The target was a nuclear transport factor 2 family protein from Actinomycetospora.

Target sequence: MSAAAGSVGGTTAAALEATVRGYMDACTAGDADGIAGFLSGNARHYFPPDMYDGPWKGARVIAQRWATAVRERGSSWTVDAIVVDEPRRQAVCEWTHHKGSLGVILRGAEWYEFDDDGLITEIRAYYASPQAPDHTRLELGGFDYAGRGYPYA

Starting minibinder: SSEEERRADEAYERAVKHYITANQINLARLQAFLRKVQQMLAENAGNTEARAKLQQIIAVVKQIIETTQGYIAEDRERLAEVQARLRAS

In silico complex, binder last:
Amino acid sequence: MSAAAGSVGGTTAAALEATVRGYMDACTAGDADGIAGFLSGNARHYFPPDMYDGPWKGARVIAQRWATAVRERGSSWTVDAIVVDEPRRQAVCEWTHHKGSLGVILRGAEWYEFDDDGLITEIRAYYASPQAPDHTRLELGGFDYAGRGYPYA
Amino acid sequence: SSEEERRADEAYERAVKHYITANQINLARLQAFLRKVQQMLAENAGNTEARAKLQQIIAVVKQIIETTQGYIAEDRERLAEVQARLRAS
């Protein structure tokens, strides 16, 4: 559904889940303004060490970085599983990032923190990606990506 | 030259130490993440759908932890090897 609404307003479990799904949909749309609308102004996105010149600091930086990924790599994202910890305003999800123009996927999990308005304040990403030229040390050793049905492995 | 080889070993030592430190930090964060997801699992005893999703996520995080531990062990062996070369030079 539409990512144009930004945060759905509030901190119920349903609202926070919709915020994460809306954020991912805005990322997939390459909609920098939409992406920024889900994030607090000083939001931070953490990655494994040395990845993507992280951490990314600020809603506009995060939004611009993901919008660029769509334009340059044909990126899209799915939320494969998500559970919200409503009392603590946190969520955990499993995601797939498809780099469509490269025929590559990245896989992983991430943790979300939200403020009192339901805006994302922090994202911590943890990768478990199939082998790729630039990311061999992100793969799970001995894991059968192809047998598990990851479409680009 | 022996001087060029020593400089290369010193750079390699610095890089390996960096990777060990970075992975140790990441490992601590992964372990904290795992504990939080396990806490969520315990708090959802009556919710079969949420528990299945959490178990899926826990499995992924555990695999990342095991892989990260392996990289640290490999890099510790590489560090010991280069340090032995530097002591002998």

All structures and outcomes here were computed rather than measured, so real binding may differ.

## Variant 1: F33L+V60L

Binder F33, in helix 1, lay against the target's V92, A109, E110, W111 and Y126, while V60, in helix 2, touched target E94. For predicted binding, the pair was strongly beneficial, and it became the reference.

L33 kept W111 and Y126, L60 reached beyond E94 to G108 and A109, and binder V37 met target V92. Trimming one side chain while lengthening the other may have seated the helices better on the target's strands, though neither substitution was tested alone.

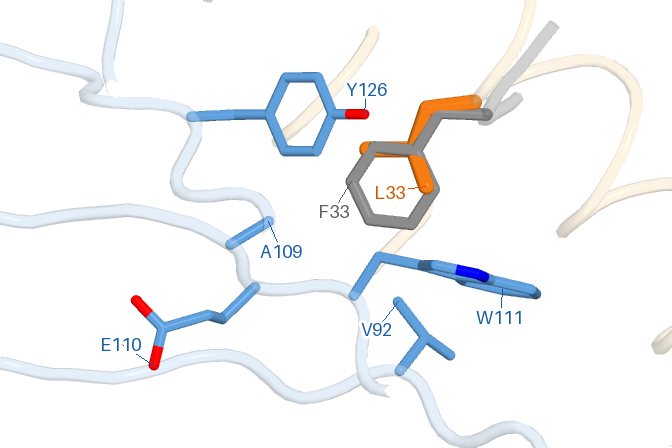
F33L beside target V92, A109, W111 and Y126, with the old side chain gray, the new one orange and target residues blue. Dashes in these pictures mark polar contacts in a single prediction; some don't hold up in repeat predictions, and the text doesn't count them.

## Variant 2: A15M

Binder A15, in helix 1, had no consistent contact with the target. The computed verdict on A15M was a gain, and the substitution was carried forward.

M15 reached P133 in a target loop. Its long, flexible side chain probably covered a nonpolar proline ring that alanine was too short to touch.

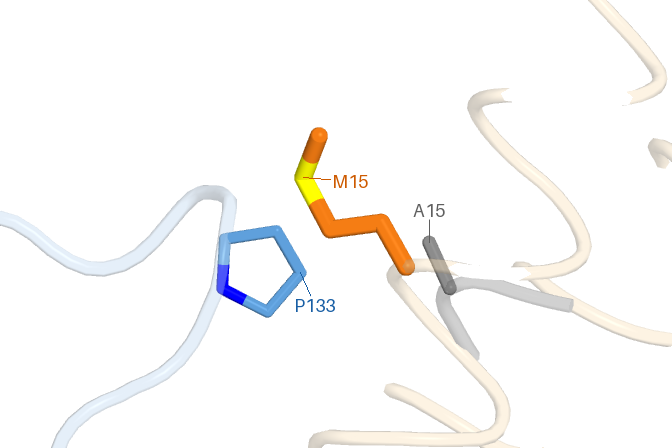
A15M and target P133.

## Variant 3: V37T

Binder V37 rested on the target's V92. V37T left the design a weaker binder in the prediction and was dropped.

T37 still touched V92, and binder K36 gained a hydrogen bond to target Q90. Threonine has nearly the shape of valine, so the likely cost was placing a hydroxyl against a hydrophobic surface.

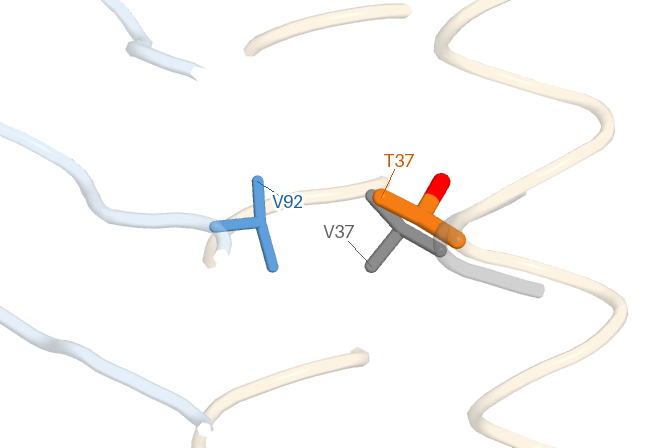
V37T and target V92.

## Variant 4: V37M

The same binder valine, next to target V92, was changed to methionine. For modelled binding, V37M was inconsequential, and the reference kept valine.

M37 held on to V92, while binder K53 and Q56 lost packing against target A81 and E94, respectively. Taken with V37T, this suggested that nonpolar character mattered more here than exact size.

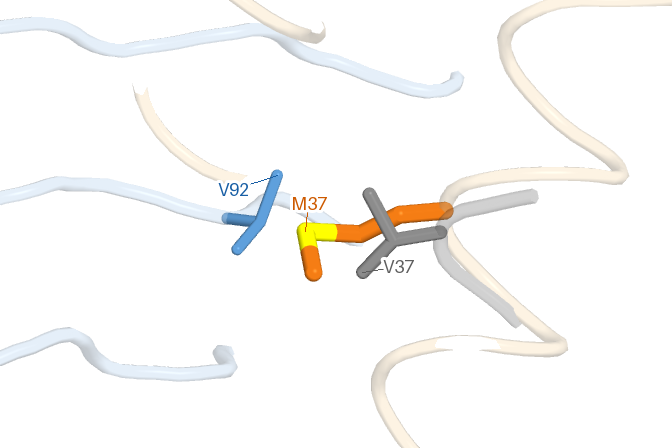
V37M and target V92.

## Variant 5: Q56W

Binder Q56, in helix 2, lay against the target's E94 and hydrogen-bonded to it. Q56W was predicted to be severely detrimental and was discarded.

W56 formed hydrogen bonds to target E94 and Y150 and touched R148. However, binder K53 and I57 lost target A81, and L60 lost G108. The bulky indole may have gained its contacts by disturbing the fit of helix 2.

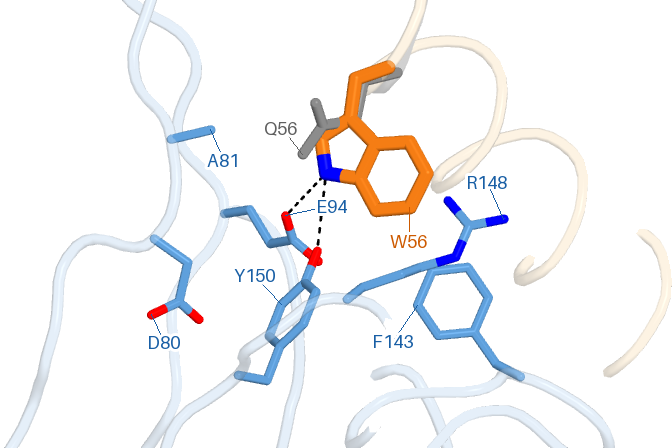
Q56W among target A81, E94, R148 and Y150.

## Variant 6: Y19L+Y71F

Binder Y19 covered the target's Q131, A132 and P133, and binder Y71 touched P130 and H135 nearby. The predicted verdict was a loss, so both tyrosines stayed.

L19 no longer reached A132, F71 kept P130 but exchanged H135 for R137, and binder N26 picked up target P48. This stretch may suit a broad ring with a polar tip, but the cost could have come from either substitution.

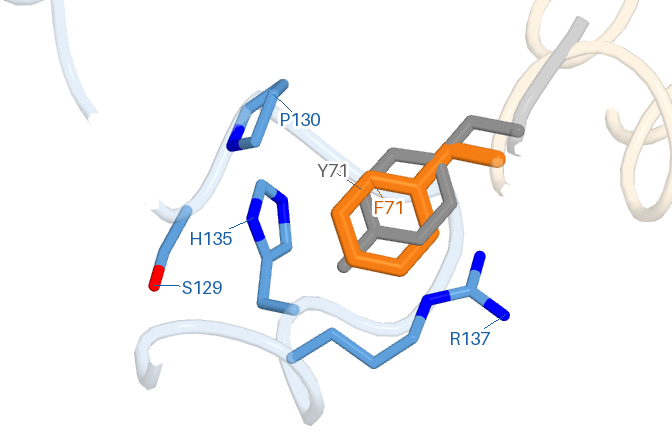
Y71F with target P130, H135 and R137.

## Variant 7: L30K+K36E

Binder L30 leaned on the target's Y126, while binder K36 lay along W111, close to the similarly charged R124. The pair made for a far weaker predicted binder and was rejected.

The model could not place this variant reliably. Putting a charge against Y126 was a plausible cause, as was bringing glutamate near target D85, and the two could not be separated.

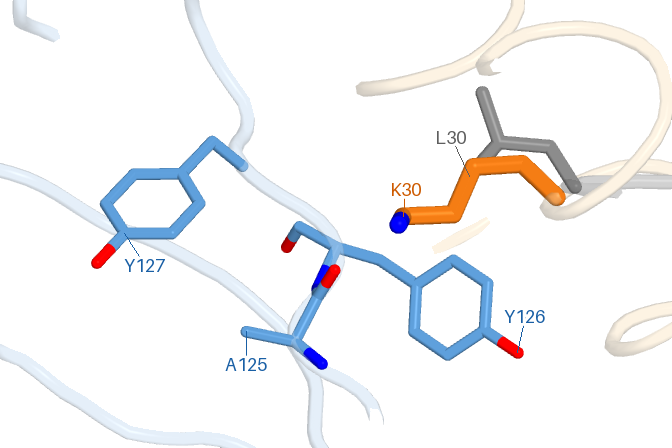
L30K overlaid on the reference pose, with target A125, Y126 and Y127.

## Variant 8: Y71E+R78Y

Binder Y71 touched the target's P130 and H135. Further along helix 2, R78 made a salt bridge to target D134 and a hydrogen bond to H135. For computed binding, the pair was harmful, and neither substitution was kept.

Neither new residue held a lasting contact, the binder shifted, and its Y19 lost target A132 and P133. Removing an aromatic contact and a charge pair together probably loosened the hold on this region.

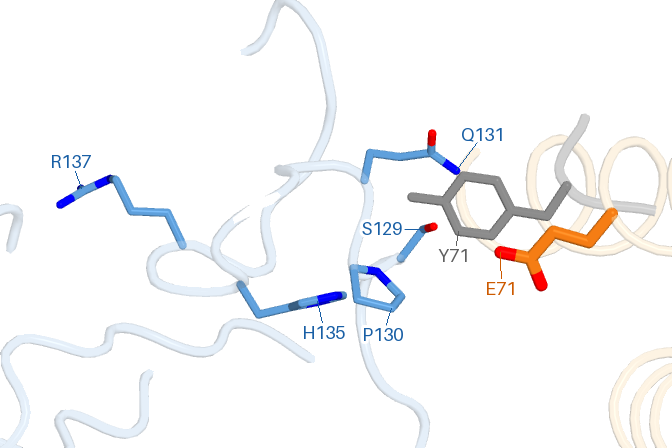
Y71E near target P130, H135 and R137.

## Variant 9: L60N

Binder L60 sat against the target's E94, G108, A109 and L140. The prediction made L60N highly detrimental, so leucine remained.

No dependable binding arrangement emerged. Asparagine is shorter and polar, and it would probably have filled this space poorly while burying an amide that needs hydrogen-bond partners.

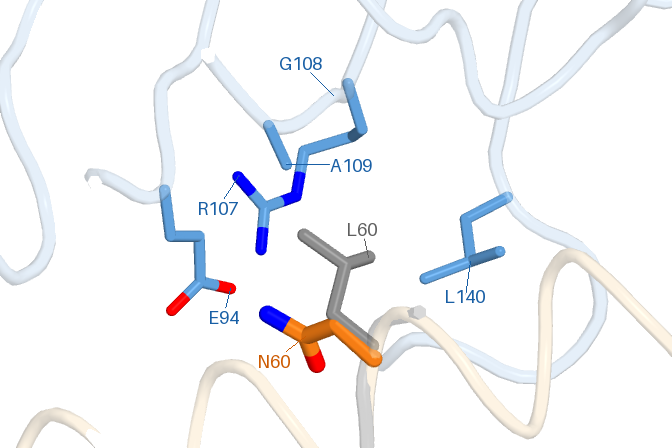
L60N overlaid on the reference pose, with target E94, G108, A109 and L140.

## Variant 10: L33V

Binder L33 touched the target's aromatic W111 and Y126. The modelled verdict on L33V was a large loss, and it was set aside.

The binder's placement became uncertain. Valine may have been too short to reach both rings, and its beta branch is less favorable in a helix. Being hydrophobic was apparently not enough here.

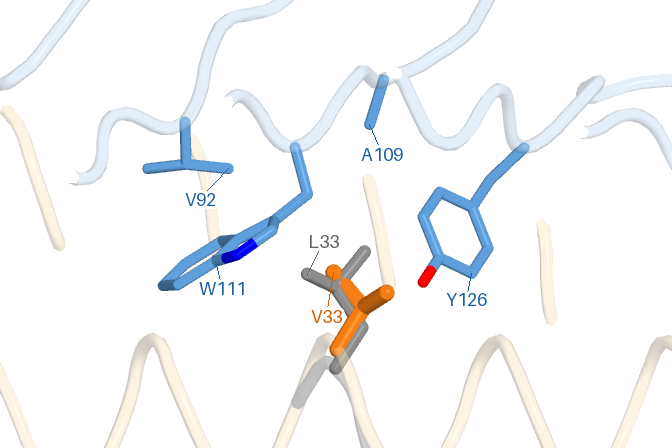
L33V overlaid on the reference pose, with target V92, A109, W111 and Y126.

## Variant 11: V61Q

Binder V61, in helix 2, only grazed the target's A109. V61Q left a much weaker binder by prediction and was not adopted.

The model found no trustworthy complex, which so light a contact did not explain. Valine may have supported the binder's own packing, or left too little room for a longer polar side chain.

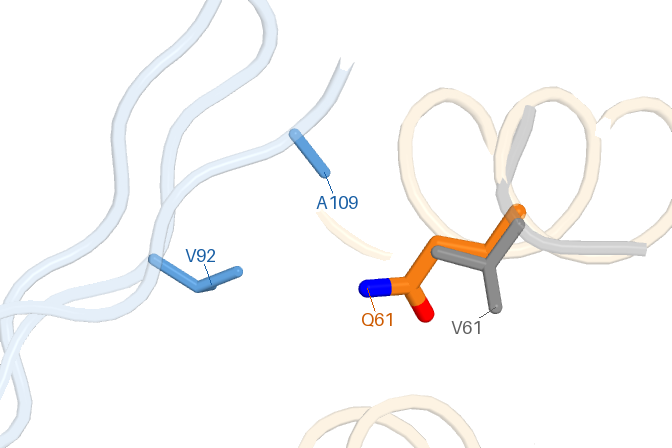
V61Q overlaid on the reference pose, with target V92 and A109.

## Variant 12: K36R

Binder K36 lay along the target's W111, with target R124 nearby. For predicted binding, K36R made little difference, and the reference retained lysine.

R36 kept W111 and added a salt bridge to target D85 and a hydrogen bond to Q90, but sat near the positive R88. Repulsion and the cost of shedding water may have offset the new bonds.

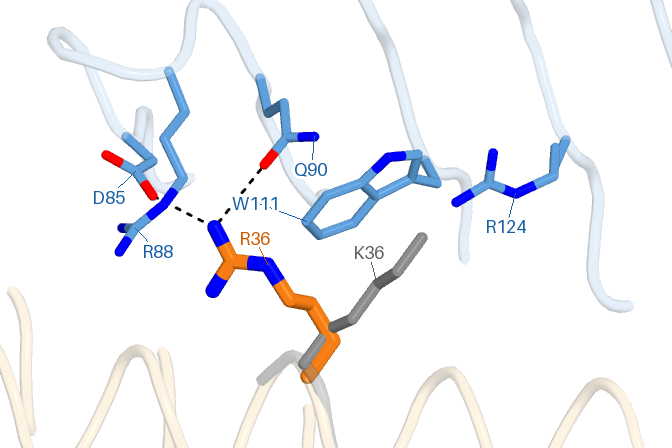
K36R among target D85, R88, Q90, W111 and R124.

## Variant 13: N26M+T68M

Binder N26 brushed the target's P48, P49 and P130, and binder T68 lightly touched P130. In the model, the pair was very detrimental, and it was discarded.

No reliable pose was obtained. The longer side chains may have crowded the space around P130, although either one could have been responsible.

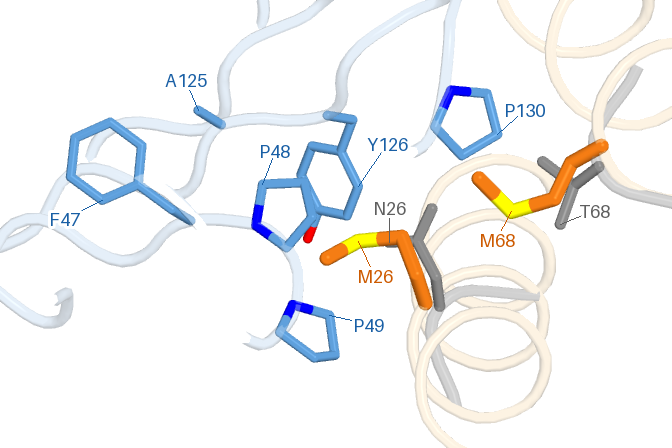
N26M+T68M overlaid on the reference pose, with target P48, P49 and P130.

## Variant 14: R29V+M40H

Binder R29 made only glancing contact with the target's F47, P49 and Y126, whereas binder M40 lay on V83, V92 and W111. The computed verdict was a heavy loss, leaving the reference unchanged.

The variant could not be positioned with confidence. A rigid, polar histidine seemed a poor match for that hydrophobic patch, but valine at 29 may also have contributed.

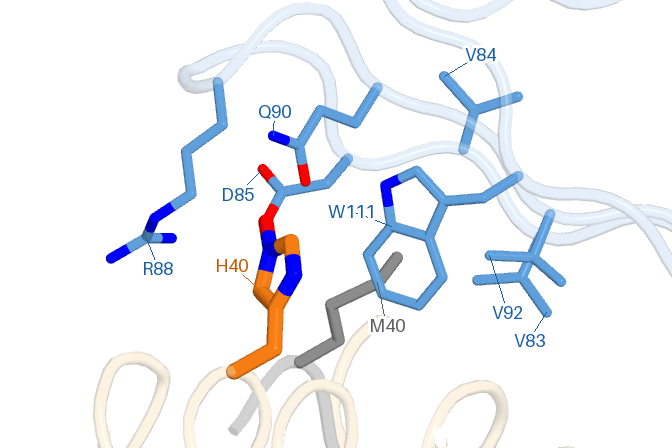
M40H with target V83, V92 and W111.

## Variant 15: R29L

Binder R29, at the fringe of target F47, P49 and Y126, was substituted alone. R29L gave a weaker predicted binder and was dropped.

L29 contacted target F143, Y145 and Y150, and binder K36 gained bonds to D85 and Q90. Meanwhile, binder Y19 lost target A132 and A22 lost P49. The new contacts may have come at the expense of helix 1's fit against those loops.

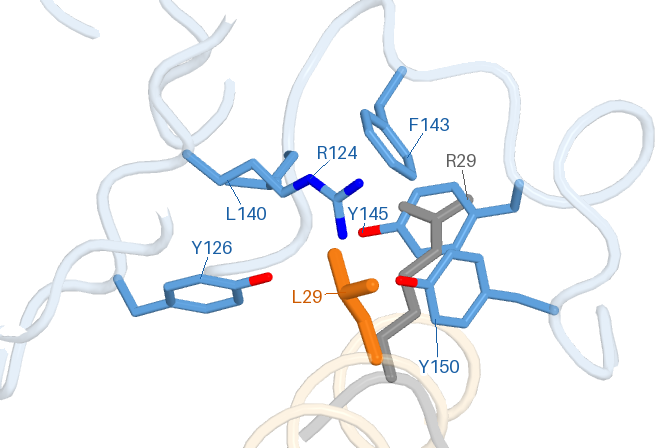
R29L with target Y126, F143, Y145 and Y150, the earlier binder overlaid on the new pose.

## Variant 16: D75T

Binder D75, in helix 2, skimmed the target's A132, P133 and H135. For modelled binding, D75T was beneficial, and it joined the reference.

T75 itself made no persistent contact. Binder A22 and N23 gained target Q131, and Y71 traded H135 for A132, while K53 lost A81. The benefit was probably indirect, perhaps because removing a negative charge near target D134 let the loop settle against the binder.

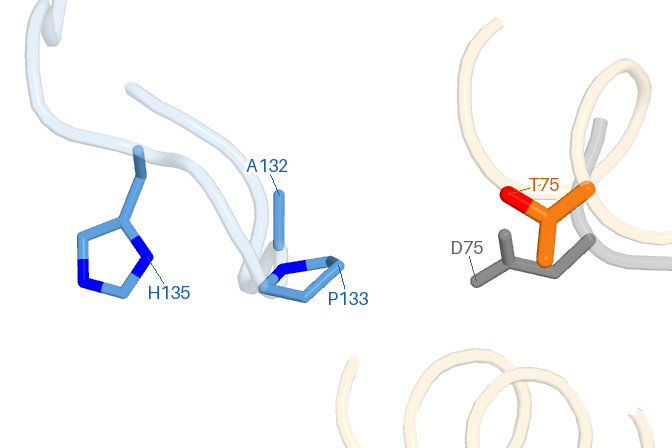
D75T near target A132, P133 and H135.

## Variant 17: L54W

Binder L54 rested on the target's V83. L54W was expected from the model to be detrimental and was not kept.

W54 spread over target V83, V84 and D85, and binder N26 gained a hydrogen bond to Q131. But binder M40 lost V83, V37 lost V92, and A22 lost Q131. The large ring probably displaced helix 1 from its existing contacts.

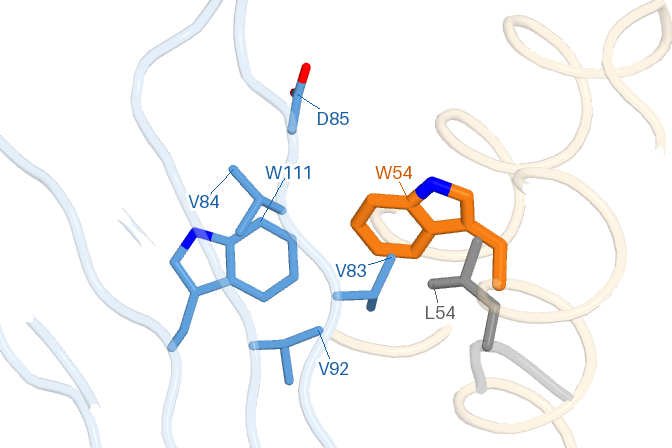
L54W with target V83, V84, D85 and V92.

## The resulting design

The best design combined A15M+F33L+V60L+D75T. It had a confidently modelled interface and far better predicted binding than the start.

Final sequence: SSEEERRADEAYERMVKHYITANQINLARLQALLRKVQQMLAENAGNTEARAKLQQIIALVKQIIETTQGYIAETRERLAEVQARLRAS

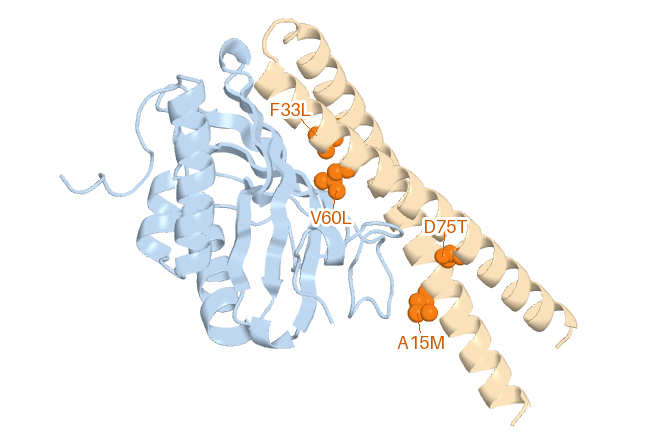
The final complex, with the target pale blue, the binder pale orange and side chains that differ from the start as orange spheres.

## What the target wants

The predictions favored well-fitted aliphatic side chains across the target's strands. Binder L30, L33, V37, M40, L54 and I57 covered a surface that included target V83, V92, W111 and Y126, with L60 beside E94 and G108. Leucine was preferred to valine at 33 and to asparagine at 60, while 37 accepted valine or methionine. Around this core, the models favored glutamine at 56 for target E94, lysine or arginine at 36, and valine at 61.

The target's P130 to P133 loop offered another foothold. The favored binder residues there were methionine at 15 and uncharged threonine at 75, together with the tyrosines at 19 and 71, which were only tested in paired substitutions.

The predictions argued against polar residues at binder positions 37, 60 and 61, tryptophan at 54 or 56, and leucine at 29. Added contacts did not ensure better predicted binding, especially when existing ones were lost elsewhere.